Researcher: What are we working with, and how does the starting design sit?

Modeller: The target is a VCBS repeat-containing protein from Campylobacterota, possibly just one domain of it. The binder is a nanobody.

Target sequence: MSYLKPLLMSTLTLLLSATLSAQEGVAFDKTFTLEGITFHVTCPNDSSLSKLTIKTKGLEMDDVIEKEIDGTVNGADVADLNGDGAPEIYVFTTSAGSGSYGSVVAYSSNNNKSVSEIYFPEVDLKNKASKGYMGHDEFTIIENRLARRFPVYNDKDRNAKPTGGMRQLTYKLLPGEAAWQLKLVKSTDIK
Starting nanobody: QVQLQESGGGLVQPGGSLRLSCIASGRTLFILTMGWFRQVPGKERTFVSGIRWLSGRTYYVNSVKGRFTISRDRAKNTVYLQMNSLKPEDTAVYYCAAQDMVTKDLYWGQGTQVTVSS

Here is the predicted structure of the unmutated complex.
């Protein structure tokens, strides 16, 4: 007789009761369907480097994508951001560590033929839009754009207490030189 | 920091419905998630449902899926829990919680009693 059943219930219950949104230590397993294309997104979320798996259905060349990510998956959305009738999958990640840095892993279905990765740029620290950025990002899709929100740190703010309000960065899906890309198109401060 | 005030608890018969409300005040700009926990005497407080404040993504414990619906009104800093098809095992004190985006700390309300009695 193993203690697996009581331990799993206690551990899982404690993790869920201690957090409202973080799925650290809880596997991500969801399926998304848009315009006849299905994306099955899984990630065990069991270490600081997790393996993201995306399985497609409905493409001419369905694929199983495997990618090691920094941290964990905390959400995903399917969308057709550029309105071309070929959906994309957007997977939202949070790095391990105190900054909880967010990122996006995304794939386009390329006119329903196959999948290819969408380029999502790292935050350009020389850009004024990134001033005061120290992680704690939250991503969502709003009106056919990717939105990123984060607390803004003023000079000398303590790590636990940003005082600069909130900033939203808005990205548009555009063709790039070698791949689709998410391009920053707007920065909005919320105080 | 964040102050939370619940309302909407009460006594109801099995199969009935209640709607809980929780209003947040204070340092509300940095709320990541709001939600509900419940506690029966002699047991630990357990997760019921949560909602991510910006995106609106919702989370439910399996025992309430299909019966409970969480929603929010960001303009009013309020989260709601619509509880339908209530069962005696749903009897508990229900606590509102809010999670800080930066520290991940939870802030708690004082609780509201829900009693489902045949």

In the modelled complex, the nanobody's three binding loops (CDRs) and part of its framework meet a target helix and a neighbouring sheet. Framework residues Phe37 and Phe47 pack on target Leu20, and Phe37 also reaches Leu16. In CDR2, Arg52 forms a salt bridge with target Glu138 and hydrogen-bonds to Ser21. CDR3 lies along target His136, Pro151 and Ala160. Structures and verdicts on binding alike are a model's reasonable guesses; nothing here is measured.

Researcher: The first candidate changes two CDR3 residues: tyrosine in place of Thr103, which sits lightly by target Ala160, and valine in place of Leu106, lightly against Ser17 and Leu20. True or false: it would outperform the working design in binding the target?

Modeller: False; it is predicted to do far worse, so the starting design stays. The model can't place this variant reliably, so no new contacts can be read, and the two substitutions can't be separated.

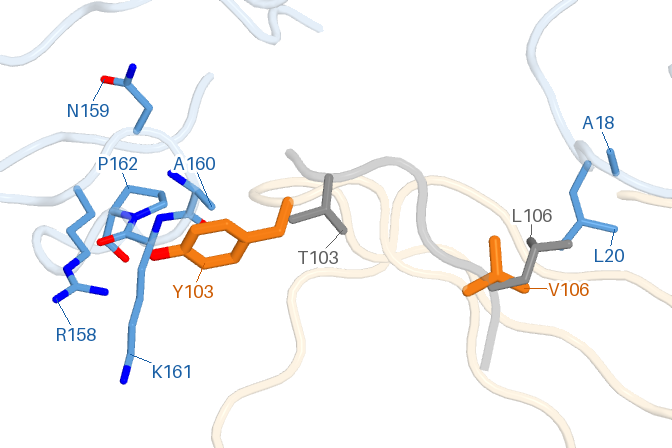
Tyrosine in place of Thr103 and valine in place of Leu106, laid onto the earlier pose near target Leu20, Ala160 and Pro162; old side chains are gray, new ones orange and target residues blue. Only one of the repeated predictions is pictured each time, with dashes for its possible hydrogen bonds; the text goes by what most predictions agree on, which may be fewer bonds.

Researcher: Next, isoleucine in place of Thr33 in CDR1, which packs on target Leu20. Does that confer improved recognition?

Modeller: No; predicted recognition is about unchanged, and the substitution isn't kept. Ile33 finds no lasting contact. The pose shifts: Leu54 gains contacts with Phe139 and Thr140, while Arg57 loses its salt bridge with Asp77. Those gains and losses may roughly cancel.

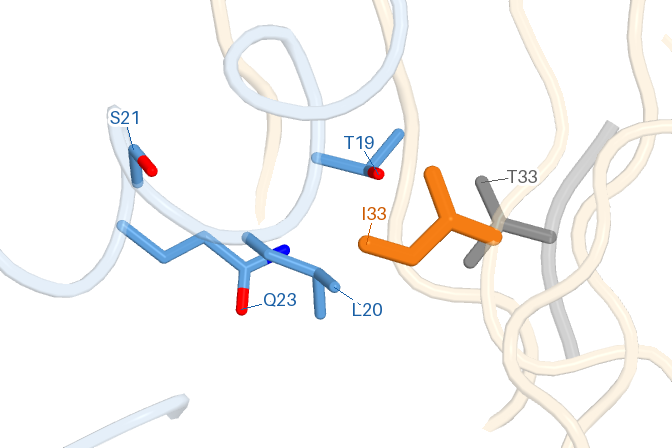
Isoleucine in place of Thr33, with target Thr19, Leu20, Ser21 and Gln23.

Researcher: Now proline in place of Arg52, the CDR2 residue bound to target Glu138 and Ser21. Is this candidate likely to gain or lose affinity?

Modeller: Likely to lose a great deal of affinity, by the prediction, so Arg52 stays. No dependable pose emerges. Proline has no charge to offer Glu138, which probably accounts for much of the loss.

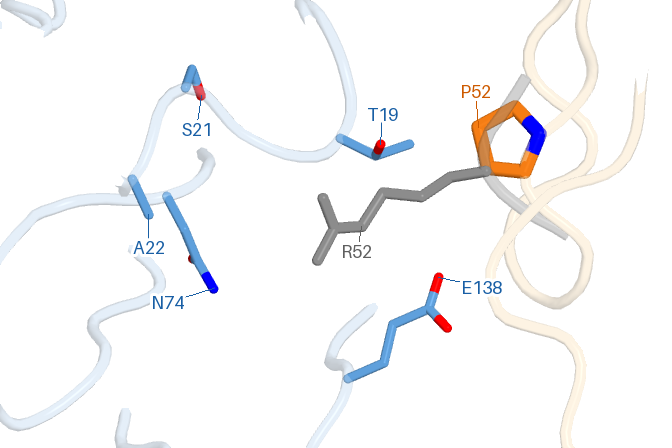
Proline in place of Arg52, with target Ser21, Asn74 and Glu138.

Researcher: Also in CDR2, phenylalanine in place of Leu54, which packs on target Glu138, Thr140 and Arg149. True or false: it would outperform the working design?

Modeller: True, it is predicted to bind better, and it becomes the new working design. Phe54 keeps those contacts and adds Phe139, Ile142 and Ala147. A larger, aromatic side chain plausibly covers more of this mostly nonpolar patch.

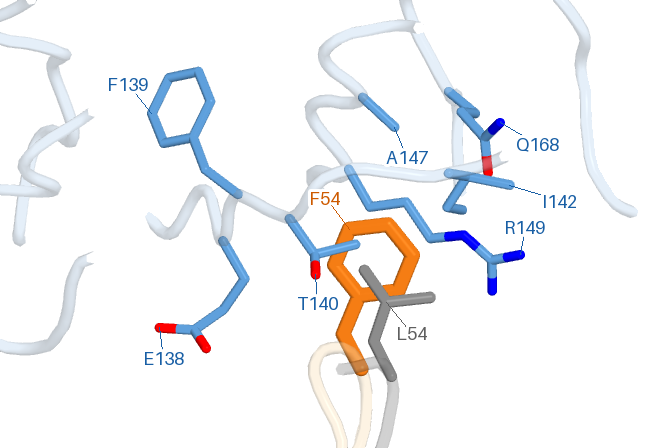
Phenylalanine in place of Leu54, with target Glu138, Phe139, Thr140, Ile142 and Arg149.

Researcher: With Phe54 in place, try isoleucine for Val102 in CDR3, which packs on target His136, Pro151, Ala160 and Pro162. Does recognition improve?

Modeller: No; it is expected to hold about level, and Val102 remains. Ile102 touches the same four residues, though Phe30 loses its contact with Gly165. Both side chains are nonpolar and similar in size, which fits a near tie.

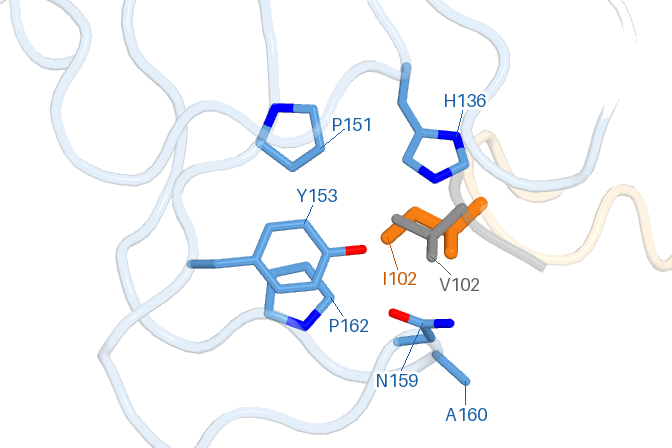
Isoleucine in place of Val102, with target His136, Pro151, Ala160 and Pro162.

Researcher: Another pair: asparagine in place of Tyr59 in CDR2, which packs on target Ala22, and tryptophan in place of Met101 in CDR3, which packs on Glu138, Pro151 and Met166. Would affinity rise or fall?

Modeller: It likely rises, according to the model, and both substitutions carry forward. Asn59 hardly meets Ala22. Trp101 hydrogen-bonds to the backbone of His136 and packs on His136, Glu138, Arg149 and Met166. Gln99 also gains a hydrogen bond to the backbone of Ser17. The broad, aromatic tryptophan may help, but this pair alone can't say which substitution matters.

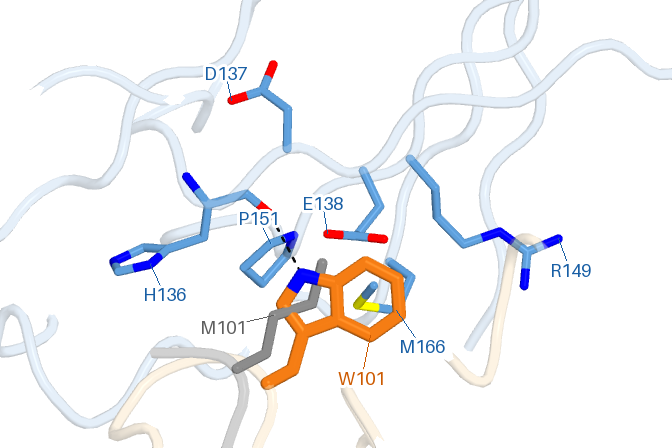
Tryptophan in place of Met101, with target His136, Glu138, Arg149, Pro151 and Met166.

Researcher: Next door to Phe54, consider phenylalanine in place of Ser55, which lightly meets target Phe139 and Thr140. True or false: this candidate would outperform the working design?

Modeller: False; the prediction is far worse, and Ser55 stays. Phe55 does pack on Glu138, Phe139, Thr140, Ile142 and Arg149, but the pose shifts and Phe54 loses Glu138 and Phe139. The two bulky rings probably compete for one patch.

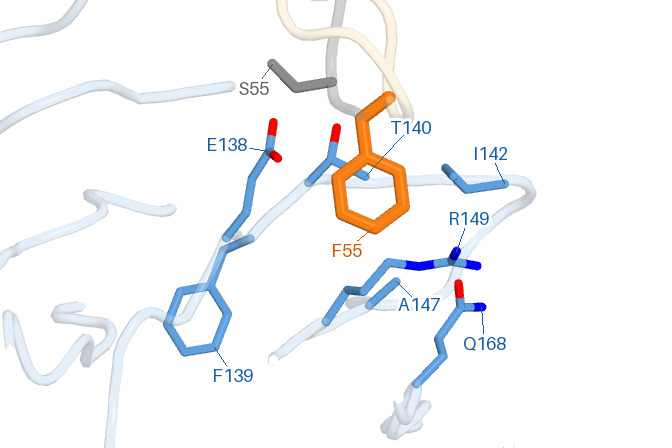
Phenylalanine in place of Ser55, with target Glu138, Phe139, Thr140 and Ile142.

Researcher: What about valine in place of Trp101, giving up that side chain's contacts with target His136, Glu138, Arg149 and Met166? Does it confer improved recognition?

Modeller: No; recognition is predicted to be about the same, so Trp101 stays. Val101 keeps only a hydrogen bond from its own backbone to His136. Leu29 now packs on Gly165, Met166 and Lys191, which may make up for the lost ring.

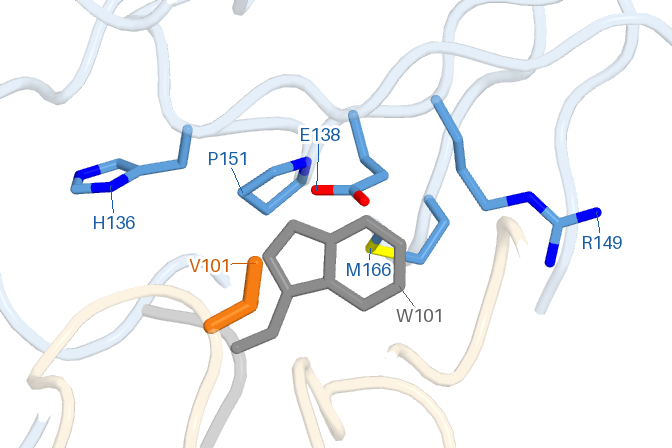
Valine in place of Trp101, with target His136, Glu138, Arg149 and Met166.

Researcher: In CDR1, asparagine in place of Leu32, which packs on target Glu138. Gain or loss of affinity?

Modeller: Likely neither; modelled affinity roughly holds, and Leu32 is retained. Asn32 hydrogen-bonds to Glu138, so a polar contact replaces a packing one. The pose also shifts, with Leu29 gaining contacts while Phe37 and Gln99 lose some.

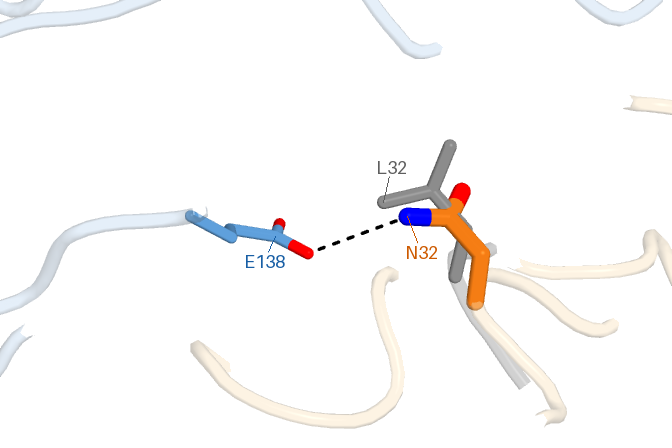
Asparagine in place of Leu32, with target Glu138.

Researcher: Back to Val102, among target His136, Pro151, Ala160 and Pro162, this time with glutamate in its place. True or false: it would outperform the working design?

Modeller: False; it is expected to do far worse, and Val102 stays. Glu102 ends up only grazing Thr163, the pose moves, and Phe30 loses Gly165 and Met166. A charged side chain likely suits these largely nonpolar surroundings poorly.

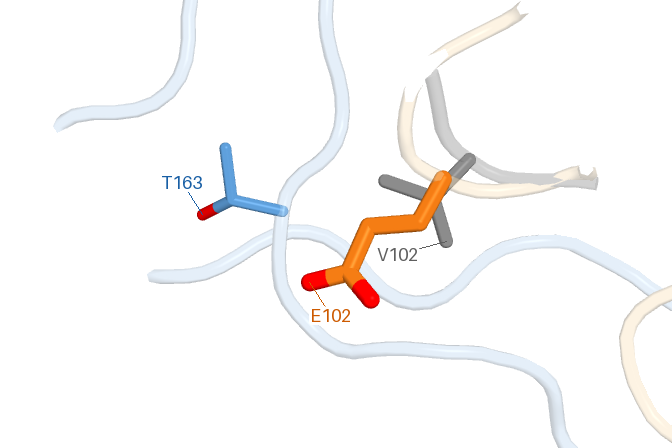
Glutamate in place of Val102, with the old binder laid onto the new pose near target Thr163.

Researcher: A smaller change beside it: serine in place of Thr103, which packs on target Ala160. Is recognition improved?

Modeller: No, it worsens in the prediction, and Thr103 is kept. Ser103 has no lasting target contact, and Gln99 loses its hydrogen bond to Ser17, despite a new one from Lys104 to His136. Serine lacks threonine's methyl group, which may be what Ala160 was packing against.

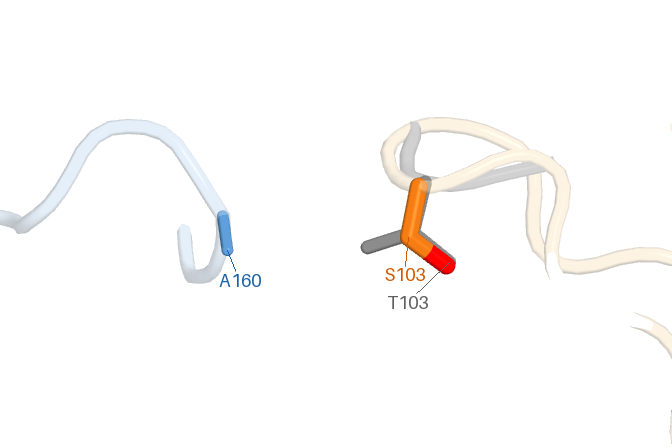
Serine in place of Thr103, with target Ala160.

Researcher: Now two together: tyrosine in place of Asn59, which only brushes target Ala22, and glutamate in place of Asp105 in CDR3, which has no steady contact. Where does affinity go?

Modeller: Down, most likely, so neither is adopted. Yet Tyr59 hydrogen-bonds to the backbones of Ser21 and Asn74, and Glu105 packs on Met9. Arg52 loses its hydrogen bond to the Ser21 backbone, but the contacts don't clearly explain the result, nor which substitution is responsible.

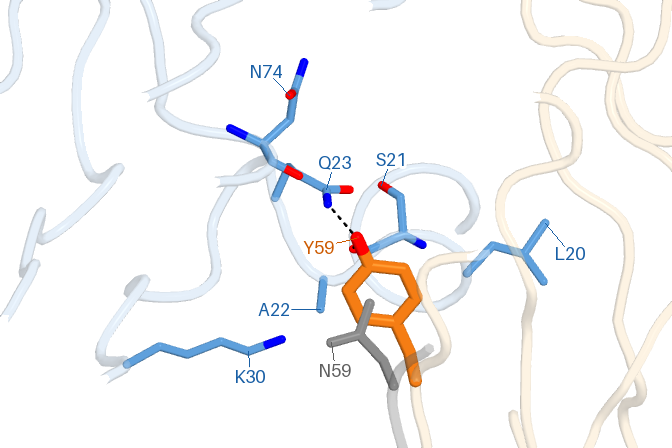
Tyrosine in place of Asn59, with target Ser21, Ala22 and Asn74.

Researcher: Another CDR3 pair: methionine in place of Trp101, with its contacts to target His136, Glu138, Arg149 and Met166, and glycine in place of Lys104, whose backbone hydrogen-bonds to Ser17. True or false: the pair would outperform the working design?

Modeller: False; it is predicted to underperform, and both residues stay. Met101 packs only on Met166, with a backbone hydrogen bond to His136. Gly104 holds nothing steadily, and Gln99 loses its bond to the Ser17 backbone. Weaker anchoring at Ser17 may contribute, though the pair leaves the cause shared.

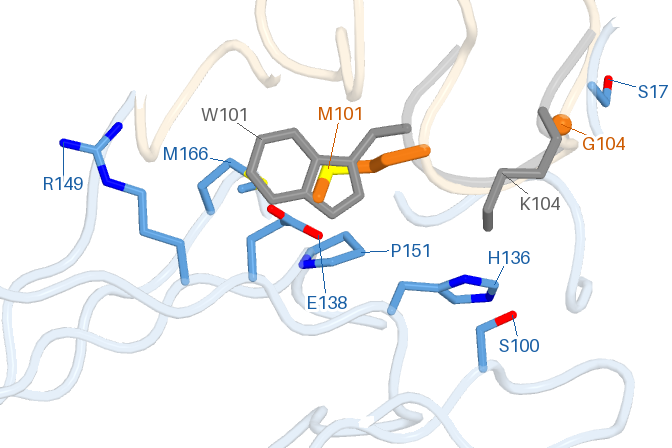
Methionine in place of Trp101 and glycine in place of Lys104, with target Ser17, His136, Glu138 and Met166.

Researcher: Then proline in place of Trp53, a CDR2 residue without steady target contact, plus tyrosine in place of Asn59, beside target Ala22. Does this confer improved recognition?

Modeller: No, recognition is expected to be far worse, and the working design stands. No trustworthy pose comes out. Proline's rigid ring may disturb the loop, but with two substitutions that remains a guess.

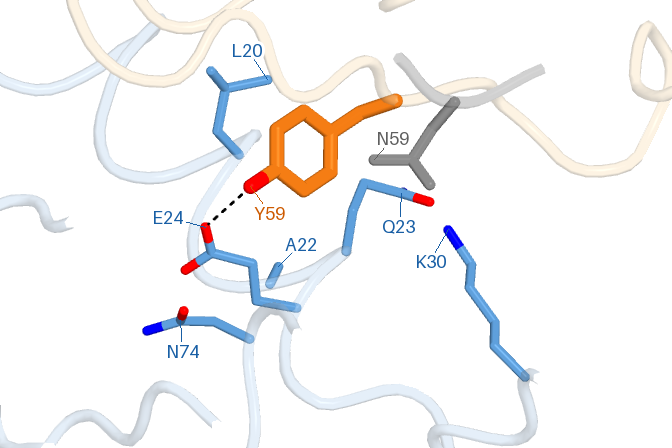
Tyrosine in place of Asn59, with target Leu20, Ala22 and Asn74.

Researcher: Arginine in place of Gln99, which hydrogen-bonds to target Ser17, together with isoleucine in place of Val102, packed on His136, Pro151, Ala160 and Pro162. Gain or loss?

Modeller: A likely loss of affinity, so both are dropped. Arg99 finds no steady partner, Ile102 keeps only Pro151 and Pro162, and Phe47 and Thr33 come away from Leu20. Isoleucine at 102 roughly tied in an earlier background, so the larger, charged arginine is the likelier problem, though not proven.

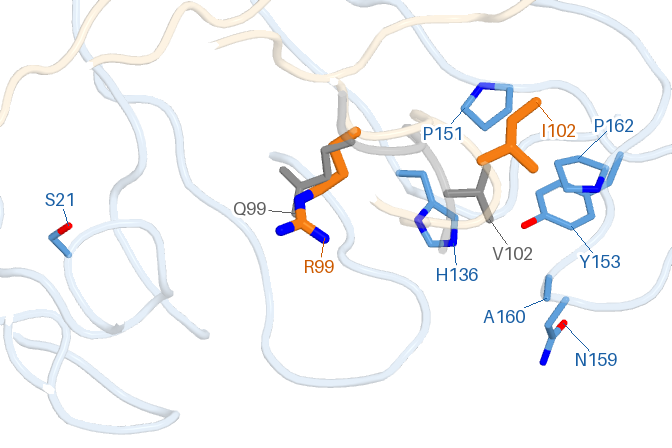
Isoleucine in place of Val102 and arginine in place of Gln99, with target Ser21, His136, Pro151 and Pro162.

Researcher: Does Phe54 need to be phenylalanine? It packs on target Glu138, Phe139, Thr140, Ile142, Ala147, Arg149 and Gln168. True or false: tyrosine in its place would do better?

Modeller: False; it is predicted to bind worse, and Phe54 stays. Tyr54 gains a hydrogen bond to Gln168 but loses Ile142 and Ala147, and the pose shifts. The added polar hydroxyl probably fits less well near those nonpolar residues.

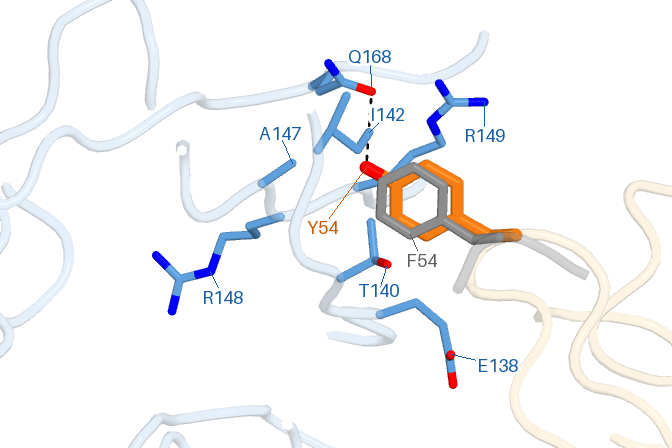
Tyrosine in place of Phe54, with target Glu138, Ile142, Ala147 and Gln168.

Researcher: And two in CDR2: lysine in place of Arg52, which holds target Glu138 and the Ser21 backbone, and leucine in place of Thr58, which just reaches Lys30. Does recognition improve?

Modeller: No, it is predicted to worsen, and neither is kept. Lys52 preserves the salt bridge with Glu138 but loses the hydrogen bond to Ser21; Leu58 still just reaches Lys30. Phe37 and Phe47 also lose Leu20. Charge alone may not replace arginine's fuller set of contacts, but Leu58 could share the blame.

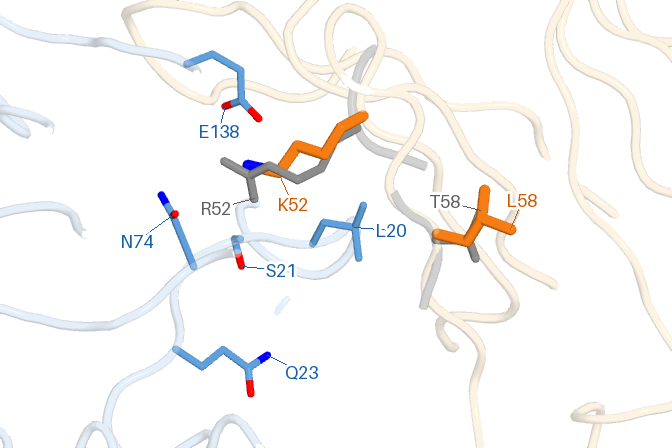
Lysine in place of Arg52 and leucine in place of Thr58, with target Leu20, Ser21 and Glu138.

Researcher: So which design comes out on top?

Modeller: The one carrying Phe54, Asn59 and Trp101, predicted to bind better than the start, with moderate confidence in its interface.

Final nanobody: QVQLQESGGGLVQPGGSLRLSCIASGRTLFILTMGWFRQVPGKERTFVSGIRWFSGRTNYVNSVKGRFTISRDRAKNTVYLQMNSLKPEDTAVYYCAAQDWVTKDLYWGQGTQVTVSS

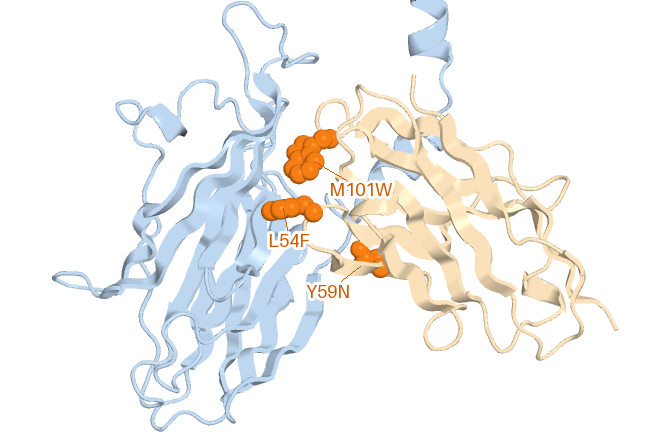
The whole final complex, target pale blue and binder pale orange, with the side chains that differ from the start as orange spheres.

Researcher: What does this target want from a binder?

Modeller: The predictions favor a large, nonpolar aromatic at binder position 54, over target Phe139, Ile142 and Ala147: phenylalanine beats both leucine and tyrosine. Position 55 beside it should stay small. Position 52 favors arginine, facing Glu138 and Ser21; proline is very costly, and lysine looks inferior, though it was tested only alongside another substitution.

In CDR3, position 102 wants a mid-sized nonpolar residue near Pro151 and Ala160, and glutamate should be avoided. Threonine suits 103 better than serine. Glutamine at 99 appears useful for reaching Ser17, with arginine doubtful. Position 101 is more tolerant, since valine roughly ties with tryptophan, and position 32 accepts leucine or asparagine. Position 59 stays unresolved, because it never changes alone.

Phe37 and Phe47 seem to supply the nonpolar cover for Leu16 and Leu20, but neither is ever substituted, so their importance is inferred from the pose. The broad advice is to match nonpolar with nonpolar, keep a positive charge opposite Glu138, and avoid adding bulk where a neighbour already fills the space.